# Substitutions in a nanobody against bacterial HPr

The target, the bacterial phosphocarrier protein HPr, presents a helical face where acidic and amide side chains lie among aromatic and aliphatic ones. A binder has to cover the nonpolar surface while leaving each polar group either a partner or access to water.

Target sequence: MKELKVTLKNEEGLHARPAAMFVRAANQFTSDITIVSDGDEVNGKSIIGIMSLGLYSGQEITLQADGADEAEAVEYLANFIENELE

Starting nanobody: EVQLVESGGGLVQAGGSLRLSCAASGFTFSSSIMYWYRQAPGKQRVVVASILSTGYTNYSNSVKGRFTISRDNAKNTVYLQMNSLKPEDTAVYYCARLSIEDGTLEWHWGQGTQVTVSS

Predicted starting complex, target first:
């Protein structure tokens, strides 16, 4: 398992459209993807799960990947969250 | 030391094609994600395409169907084939590599190669 702390920098956080963009990106990887916020864990490949966390701009989360491509998954998705969300 | 050297930029008419190359050294290329970014005058640097170590590719919506990213792990080289070029593709194109160092993301950038598309 690999993990990295990331900060949401986009104005809307991880709601609706940003959450859908993240799920699409996460599905490139075979690893299990988990988003952790304040002790709550959700499946990073589930748009409903991500939206249930109510993540907003400026919030720090932990991104976890567990699987054969875990290192690449954490690296790509962390960049995606911090720098490529709308 | 990580080094990324872009080449293949130039002036081309709209509808034309260019192939960019990026020679990489100083890291394990075959296990790294490689990116192409571009920066138009007065704008922020934005992602164009990425390629995973597995060869899986991603593209921005503005270039899908026109650009193709590829890699040759034996030559430590990543490529960007740009077809059906438009004036709005005019930018400095950067090869980039991302790594995680001490729990943070670290970027390594090439010097860039200018692509100019005339109408």
């Amino acid at each position: 398992m690999k993990e990295l702390k990331v900060t949401l920098k986009n104005e809307e956080g991880l709601h609706a459209r940003p959450a859908a963009m993240f799920v699409r990106a996460a599905n490139q990887f075979t690893s299990d993807i988990t988003i952790v916020s304040d002790g709550d864990e959700v499946n990073g490949k589930s748009i409903i799960g991500i939206m249930s966390l109510g993540l907003y701009s400026g919030q720090e989360i932990t991104l976890q990947a567990d699987g054969a491509d875990e290192a690449e998954a954490v690296e790509y998705l962390a960049n995606f969250i911090e720098n490529e969300l709308e | 030391e990580v080094q990324l050297v872009e080449s293949g930029g130039g002036l081309v008419q709209a509808g034309g094609s260019l192939r960019l190359s990026c020679a990489a050294s100083g890291f394990t290329f075959s296990s790294s994600i490689m990116y192409w970014y571009r920066q138009a005058p007065g704008k922020q640097r934005v992602v164009v395409a990425s390629i995973l170590s597995t060869g899986y590719t991603n593209y921005s919506n503005s270039v899908k169907g026109r650009f193709t990213i590829s890699r040759d792990n034996a030559k430590n080289t990543v490529y960007l084939q740009m077809n059906s070029l438009k004036p709005e593709d005019t930018a400095v194109y950067y090869c980039a590599r991302l790594s995680i160092e001490d729990g943070t993301l670290e970027w390594h950038w090439g010097q860039g190669t200018q692509v100019t598309v005339s109408s």

Numbering is sequential along each chain and follows no antibody scheme. Every structure and every effect on binding here is a computational prediction, not a measurement. Each round compares a variant with the running best, initially the starting nanobody.

## Round 1: Y35I and I100L

Binder Y35, in CDR1, grazes target Y76, N79 and E84, while I100, in CDR3, rests on target L4, V74 and E75. The model here carries Y35I and I100L, and together they appear to impair binding severely. No reliable pose emerges, so contacts cannot explain the loss, and neither substitution can be singled out.

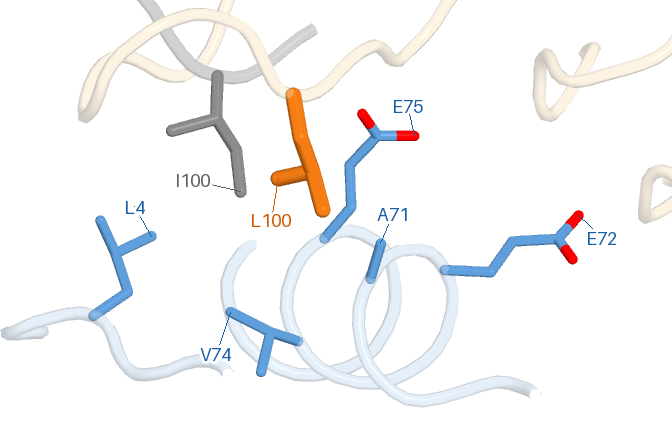
I100L laid onto the earlier pose near target L4, V74 and E75, with the old side chain gray, the new one orange and target residues blue. Throughout, dashed lines are the polar contacts of just the one model drawn; the discussion ignores those that don't recur across predictions.

## Round 2: L52N

Binder L52, in CDR2, lies against target F29, E72 and Y76. Taken alone, L52N may well bind far less tightly than the running best, according to the model. The variant cannot be placed with confidence. Asparagine is close to leucine in size, so its polarity is the likely problem beside two aromatic rings.

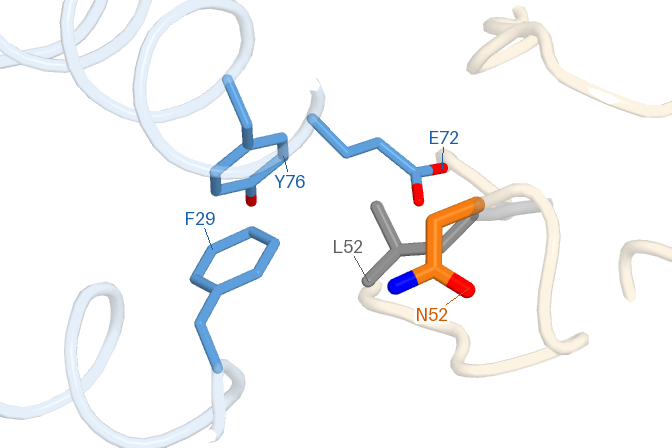
L52N laid onto the earlier pose, with target F29, E72 and Y76.

## Round 3: S50Y and L98I

Binder S50, in CDR2, just reaches target Y76, and L98, in CDR3, contacts target E75 and N79. Modeling suggests that with S50Y and L98I the binder loses much of its affinity. Its placement is uncertain. Either the added ring or the branching near the backbone could crowd the interface.

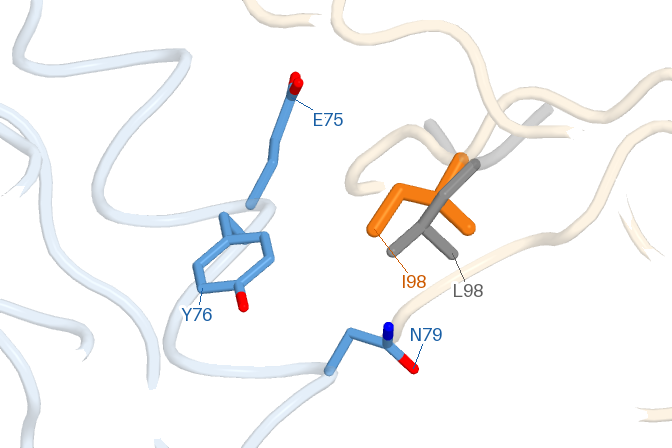
L98I with target E75, Y76 and N79.

## Round 4: Y56W

Binder Y56, in CDR2, leans on target Q28. If Y56W is made, binding is predicted to be better, and this variant becomes the running best.

W56 keeps the Q28 contact, adds a hydrogen bond to it and reaches target Y76. Binder S50 gains a hydrogen bond to Y76, while binder N58 loses its bond to Q28. The larger indole probably helps by spanning both target residues.

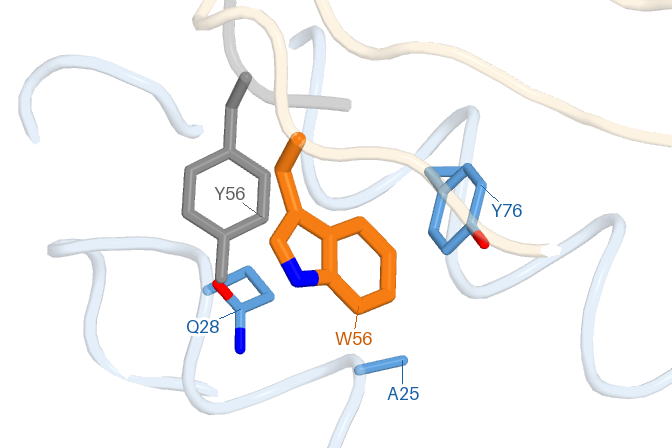
Y56W with target A25, Q28 and Y76.

## Round 5: I100K

Binder I100 now sits against target V74 and E75. Swap in I100K and the nanobody ends up a much weaker binder in the prediction. K100 contacts target L4 and E75 and hydrogen bonds to the backbone of target E3, while its own backbone bonds to E75. These bonds probably cannot repay the cost of bringing a charge onto a partly nonpolar patch.

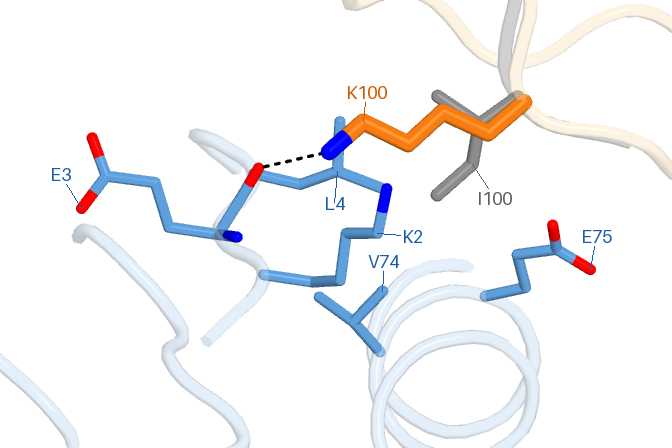
I100K with target E3, L4, V74 and E75.

## Round 6: L52Y

Binder L52 touches the rings of target F29 and Y76. The modeled substitution is L52Y, and it appears to impair binding greatly. No dependable pose results. Tyrosine may be too bulky here, which together with L52N suggests a preference for medium-sized aliphatic side chains.

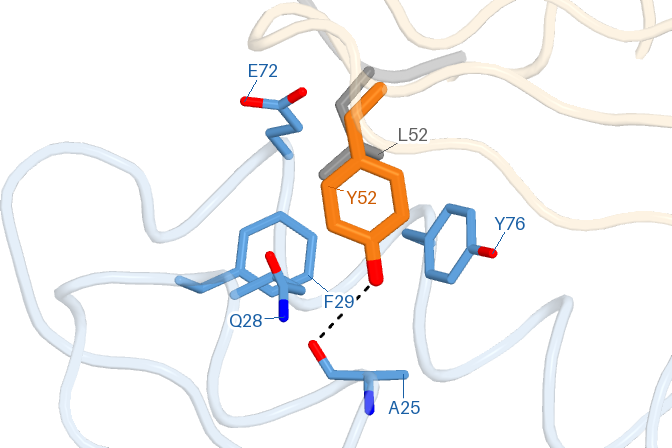
L52Y with target Q28, F29, E72 and Y76.

## Round 7: W56Q

Binder W56 covers target Q28 and Y76 and hydrogen bonds to Q28. On its own, W56Q is expected to bind far less tightly than the running best. Q56 only skims Q28. Binder N58 regains its bond to Q28, but binder S50 loses its bond to Y76 and binder I33 leaves target E75. Glutamine can donate hydrogen bonds too, so the missing ring surface is the likelier cause.

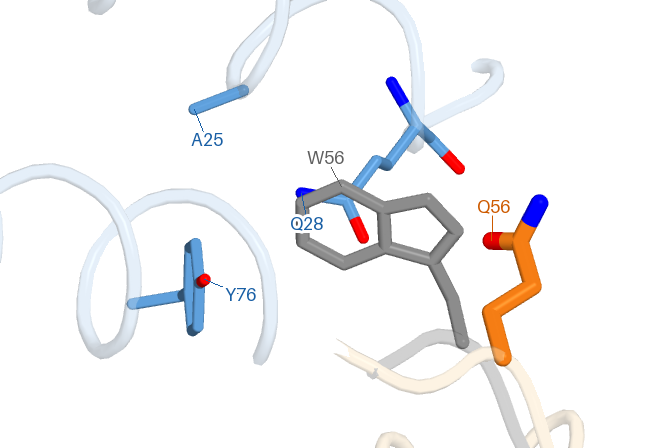
W56Q with target A25, Q28 and Y76.

## Round 8: L98Q

Binder L98 rests against target N79. Modeling suggests that L98Q costs the binder a great deal of affinity. Q98 still meets N79, but binder I100 loses contact with target V74. The amide may be shielded from water without gaining a partner on the target.

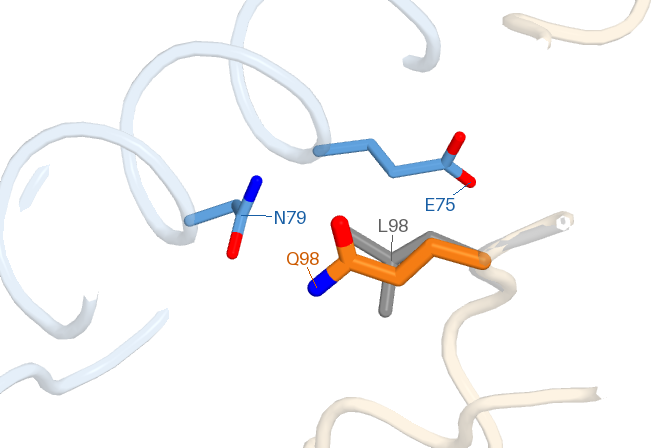
L98Q with target E75 and N79.

## Round 9: T104I

Binder T104, in CDR3, makes glancing contact with target L4. With T104I, predicted binding is comparable, and the running best keeps threonine. I104 also only brushes L4, so the added nonpolar surface probably goes unused.

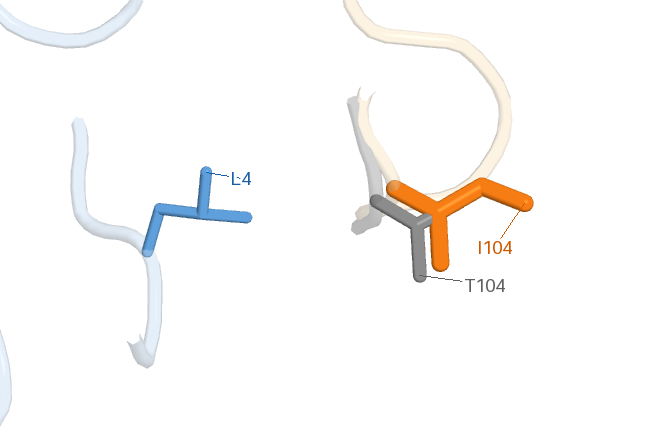
T104I with target L4.

## Round 10: L52I and L98G

Binder L52 contacts target F29 and Y76, and binder L98 contacts target N79. Swap in L52I and L98G and the result is a stronger predicted binder. Both join Y56W in the running best.

I52 keeps both aromatic contacts, while G98 scarcely reaches target E75. Binder S50 now packs against Y76 and binder L105 against E75, and binder Y35 trades its hydrogen bond with N79 for packing. Binder W56 loses its bond to target Q28, and binder I100 leaves target V74. Removing the side chain at 98 may let its neighbors settle closer, but the credit belongs to the pair.

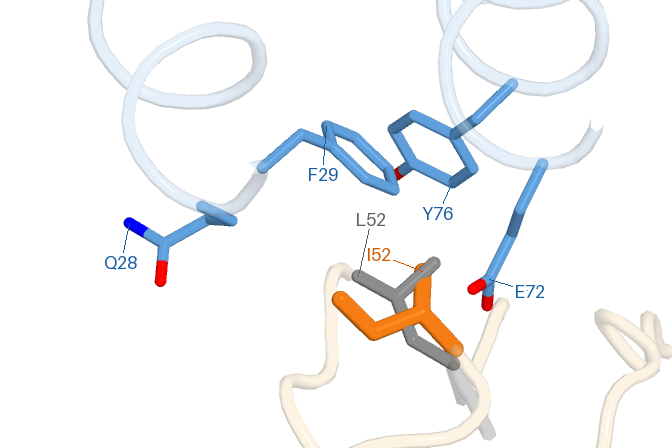
L52I with target Q28, F29, E72 and Y76.

## Round 11: Y35N and W56E

Binder Y35 lies on target Y76 and N79, and binder W56 on target A25, Q28 and Y76. Modeled together, Y35N and W56E appear to weaken binding sharply. There is no trustworthy pose to inspect. Losing two rings around Y76 is a plausible cause, as is adding negative charge near an acidic face.

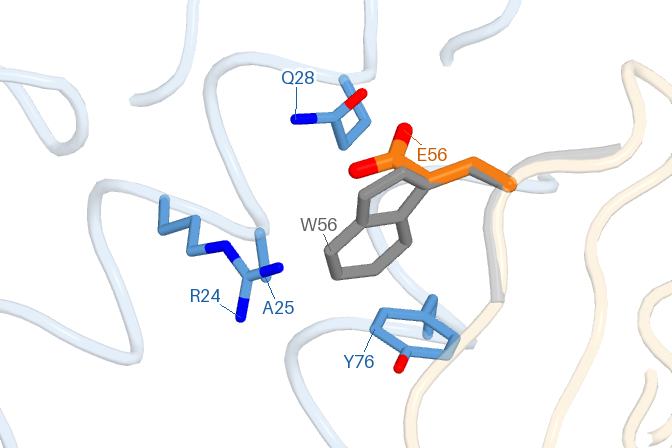
W56E laid onto the earlier pose, with target R24, A25, Q28 and Y76.

## Round 12: S53R and W56L

Binder S53, in CDR2, hydrogen bonds to target E72 through both backbone and side chain, while binder W56 spans target A25, Q28 and Y76. The variant with S53R and W56L is predicted to bind far less tightly than the running best.

R53 keeps the backbone bond and forms a salt bridge with E72. However, L56 hardly meets Q28, and binder S50 loses its bond and packing with Y76. The salt bridge apparently cannot offset these losses, though the two effects are not separated.

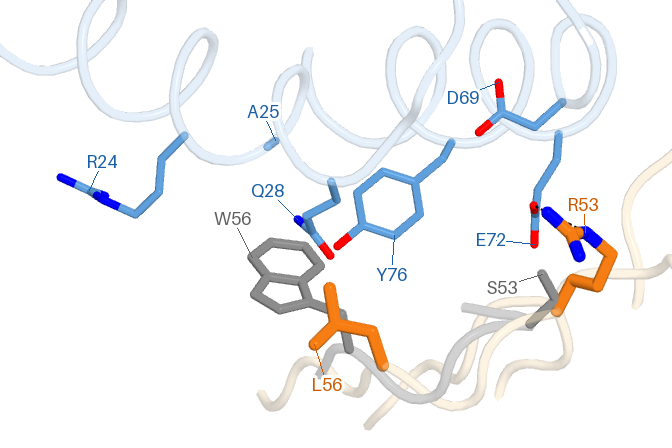
W56L and S53R with target A25, Q28, E72 and Y76.

## Round 13: T104L

Binder T104 still only grazes target L4. Modeling suggests that with T104L the binder retains about the same affinity, and the running best is unchanged. Leucine makes the same marginal contact as isoleucine did, consistent with a position on the rim of the interface.

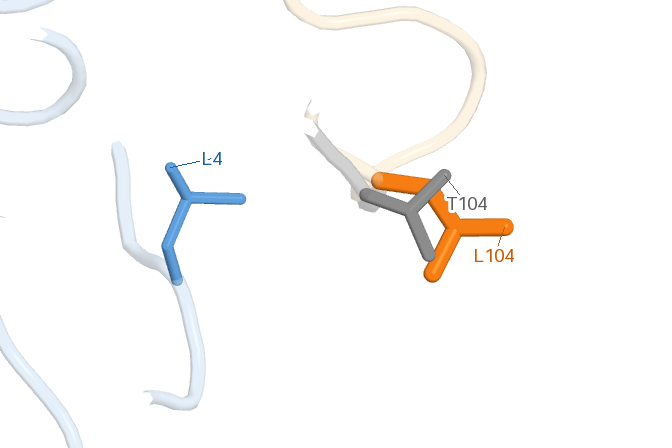
T104L with target L4.

## Round 14: I52Y and T104F

Binder I52 sits against target F29 and Y76, with binder T104 at the edge of target L4. If I52Y and T104F are made, binding is expected to be much poorer.

Y52 keeps both contacts and adds packing and a hydrogen bond with target Q28, while F104 reaches target K5. Binder N58 bonds to Y76 and binder L105 meets target N79, but binder Y35 and S50 lose their hold on Y76. Crowding by tyrosine would agree with round 6, although F104 may contribute.

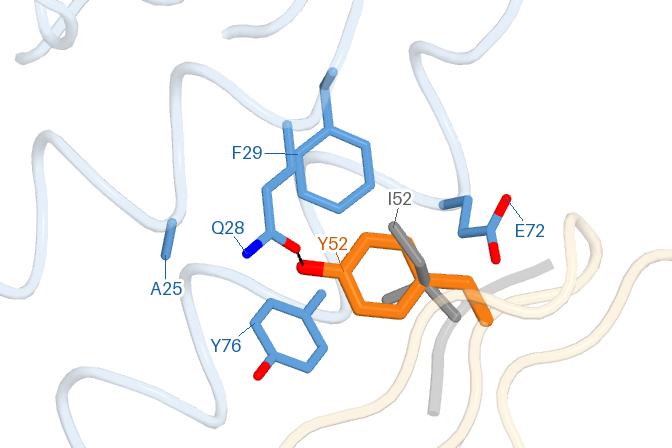
I52Y with target Q28, F29, E72 and Y76.

## Round 15: S53K and W56N

Binder S53 bonds to target E72, and binder W56 covers target A25, Q28 and Y76. Swap in S53K and W56N and the modeled binder ends up much weaker.

K53 keeps only the backbone bond, and N56 makes little contact with Q28. Binder N58 gains bonds to Q28 and Y76, but binder S50 releases Y76 and binder Y35 stops packing against target N79. Loss of the indole is again a likely cause, with the lysine's share unknown.

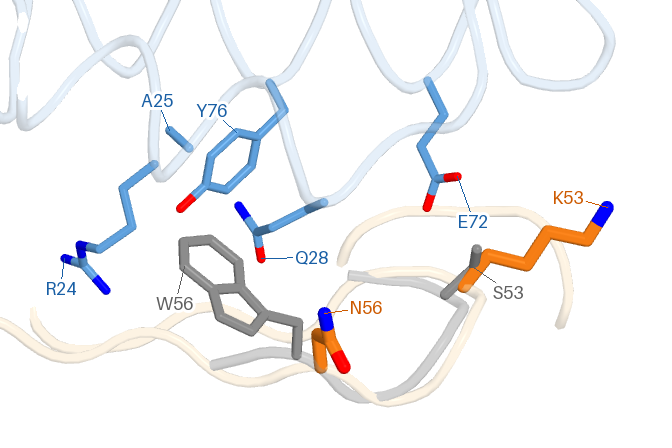
W56N and S53K with target A25, Q28, E72 and Y76.

## Round 16: I33A

Binder I33, in CDR1, presses against target E72, E75 and Y76. Here the model carries I33A, which appears to enhance binding and is carried forward.

A33 still contacts Y76, and its backbone now hydrogen bonds to E72. Binder Y35 gains packing with E75, framework V47 reaches target N83, and binder S50 bonds to target E84. The smaller side chain probably allows a closer fit along the helix.

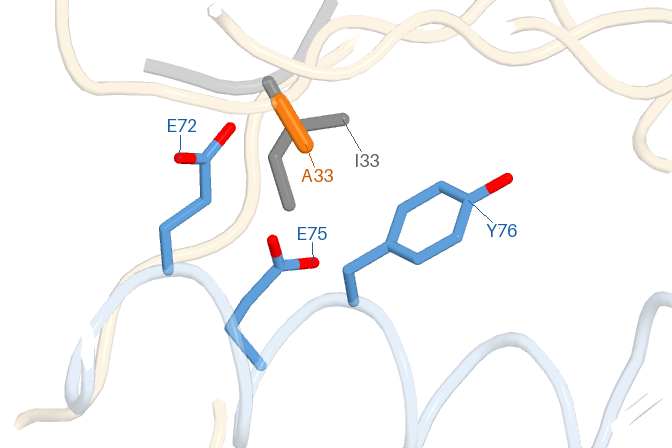
I33A with target E72, E75 and Y76.

## The design with I33A, L52I, Y56W and L98G

The highest-ranked variant carries these four substitutions and is predicted to bind far better than the start.

Final sequence: EVQLVESGGGLVQAGGSLRLSCAASGFTFSSSAMYWYRQAPGKQRVVVASIISTGWTNYSNSVKGRFTISRDNAKNTVYLQMNSLKPEDTAVYYCARGSIEDGTLEWHWGQGTQVTVSS

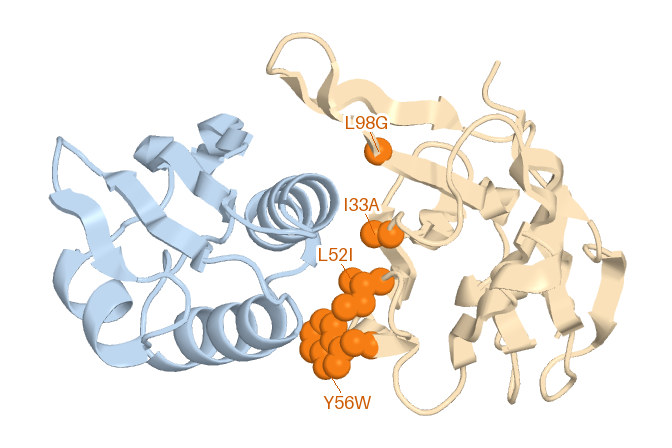
The final complex, with the target pale blue, the binder pale orange and side chains that differ from the start as orange spheres.

## What this target wants from a binder

The predictions favor surrounding target Y76 with binder positions 33, 35, 50, 52 and 56. Tryptophan is the best residue tried at 56, where it also covers target A25, Q28 and F80. Position 52 suits leucine or isoleucine against target F29, and position 100 favors isoleucine over lysine beside target L4 and V74. Small residues are favored at 33 and, at least alongside I52, at 98.

Neutral polar groups meet the target's acids in the final model: binder S53 bonds to E72, Y35 to E75, S50 and N58 to E84, and N61 to E86. Binder Y37 and W107 engage target N79. These contacts are not tested individually.

The predictions argue against asparagine or tyrosine at 52, glutamine at 98, lysine at 100 and giving up the ring at 56, and they show no gain from a larger aliphatic residue at 104. They favor close packing around the target helix over extra hydrogen bonds or salt bridges that come at its expense.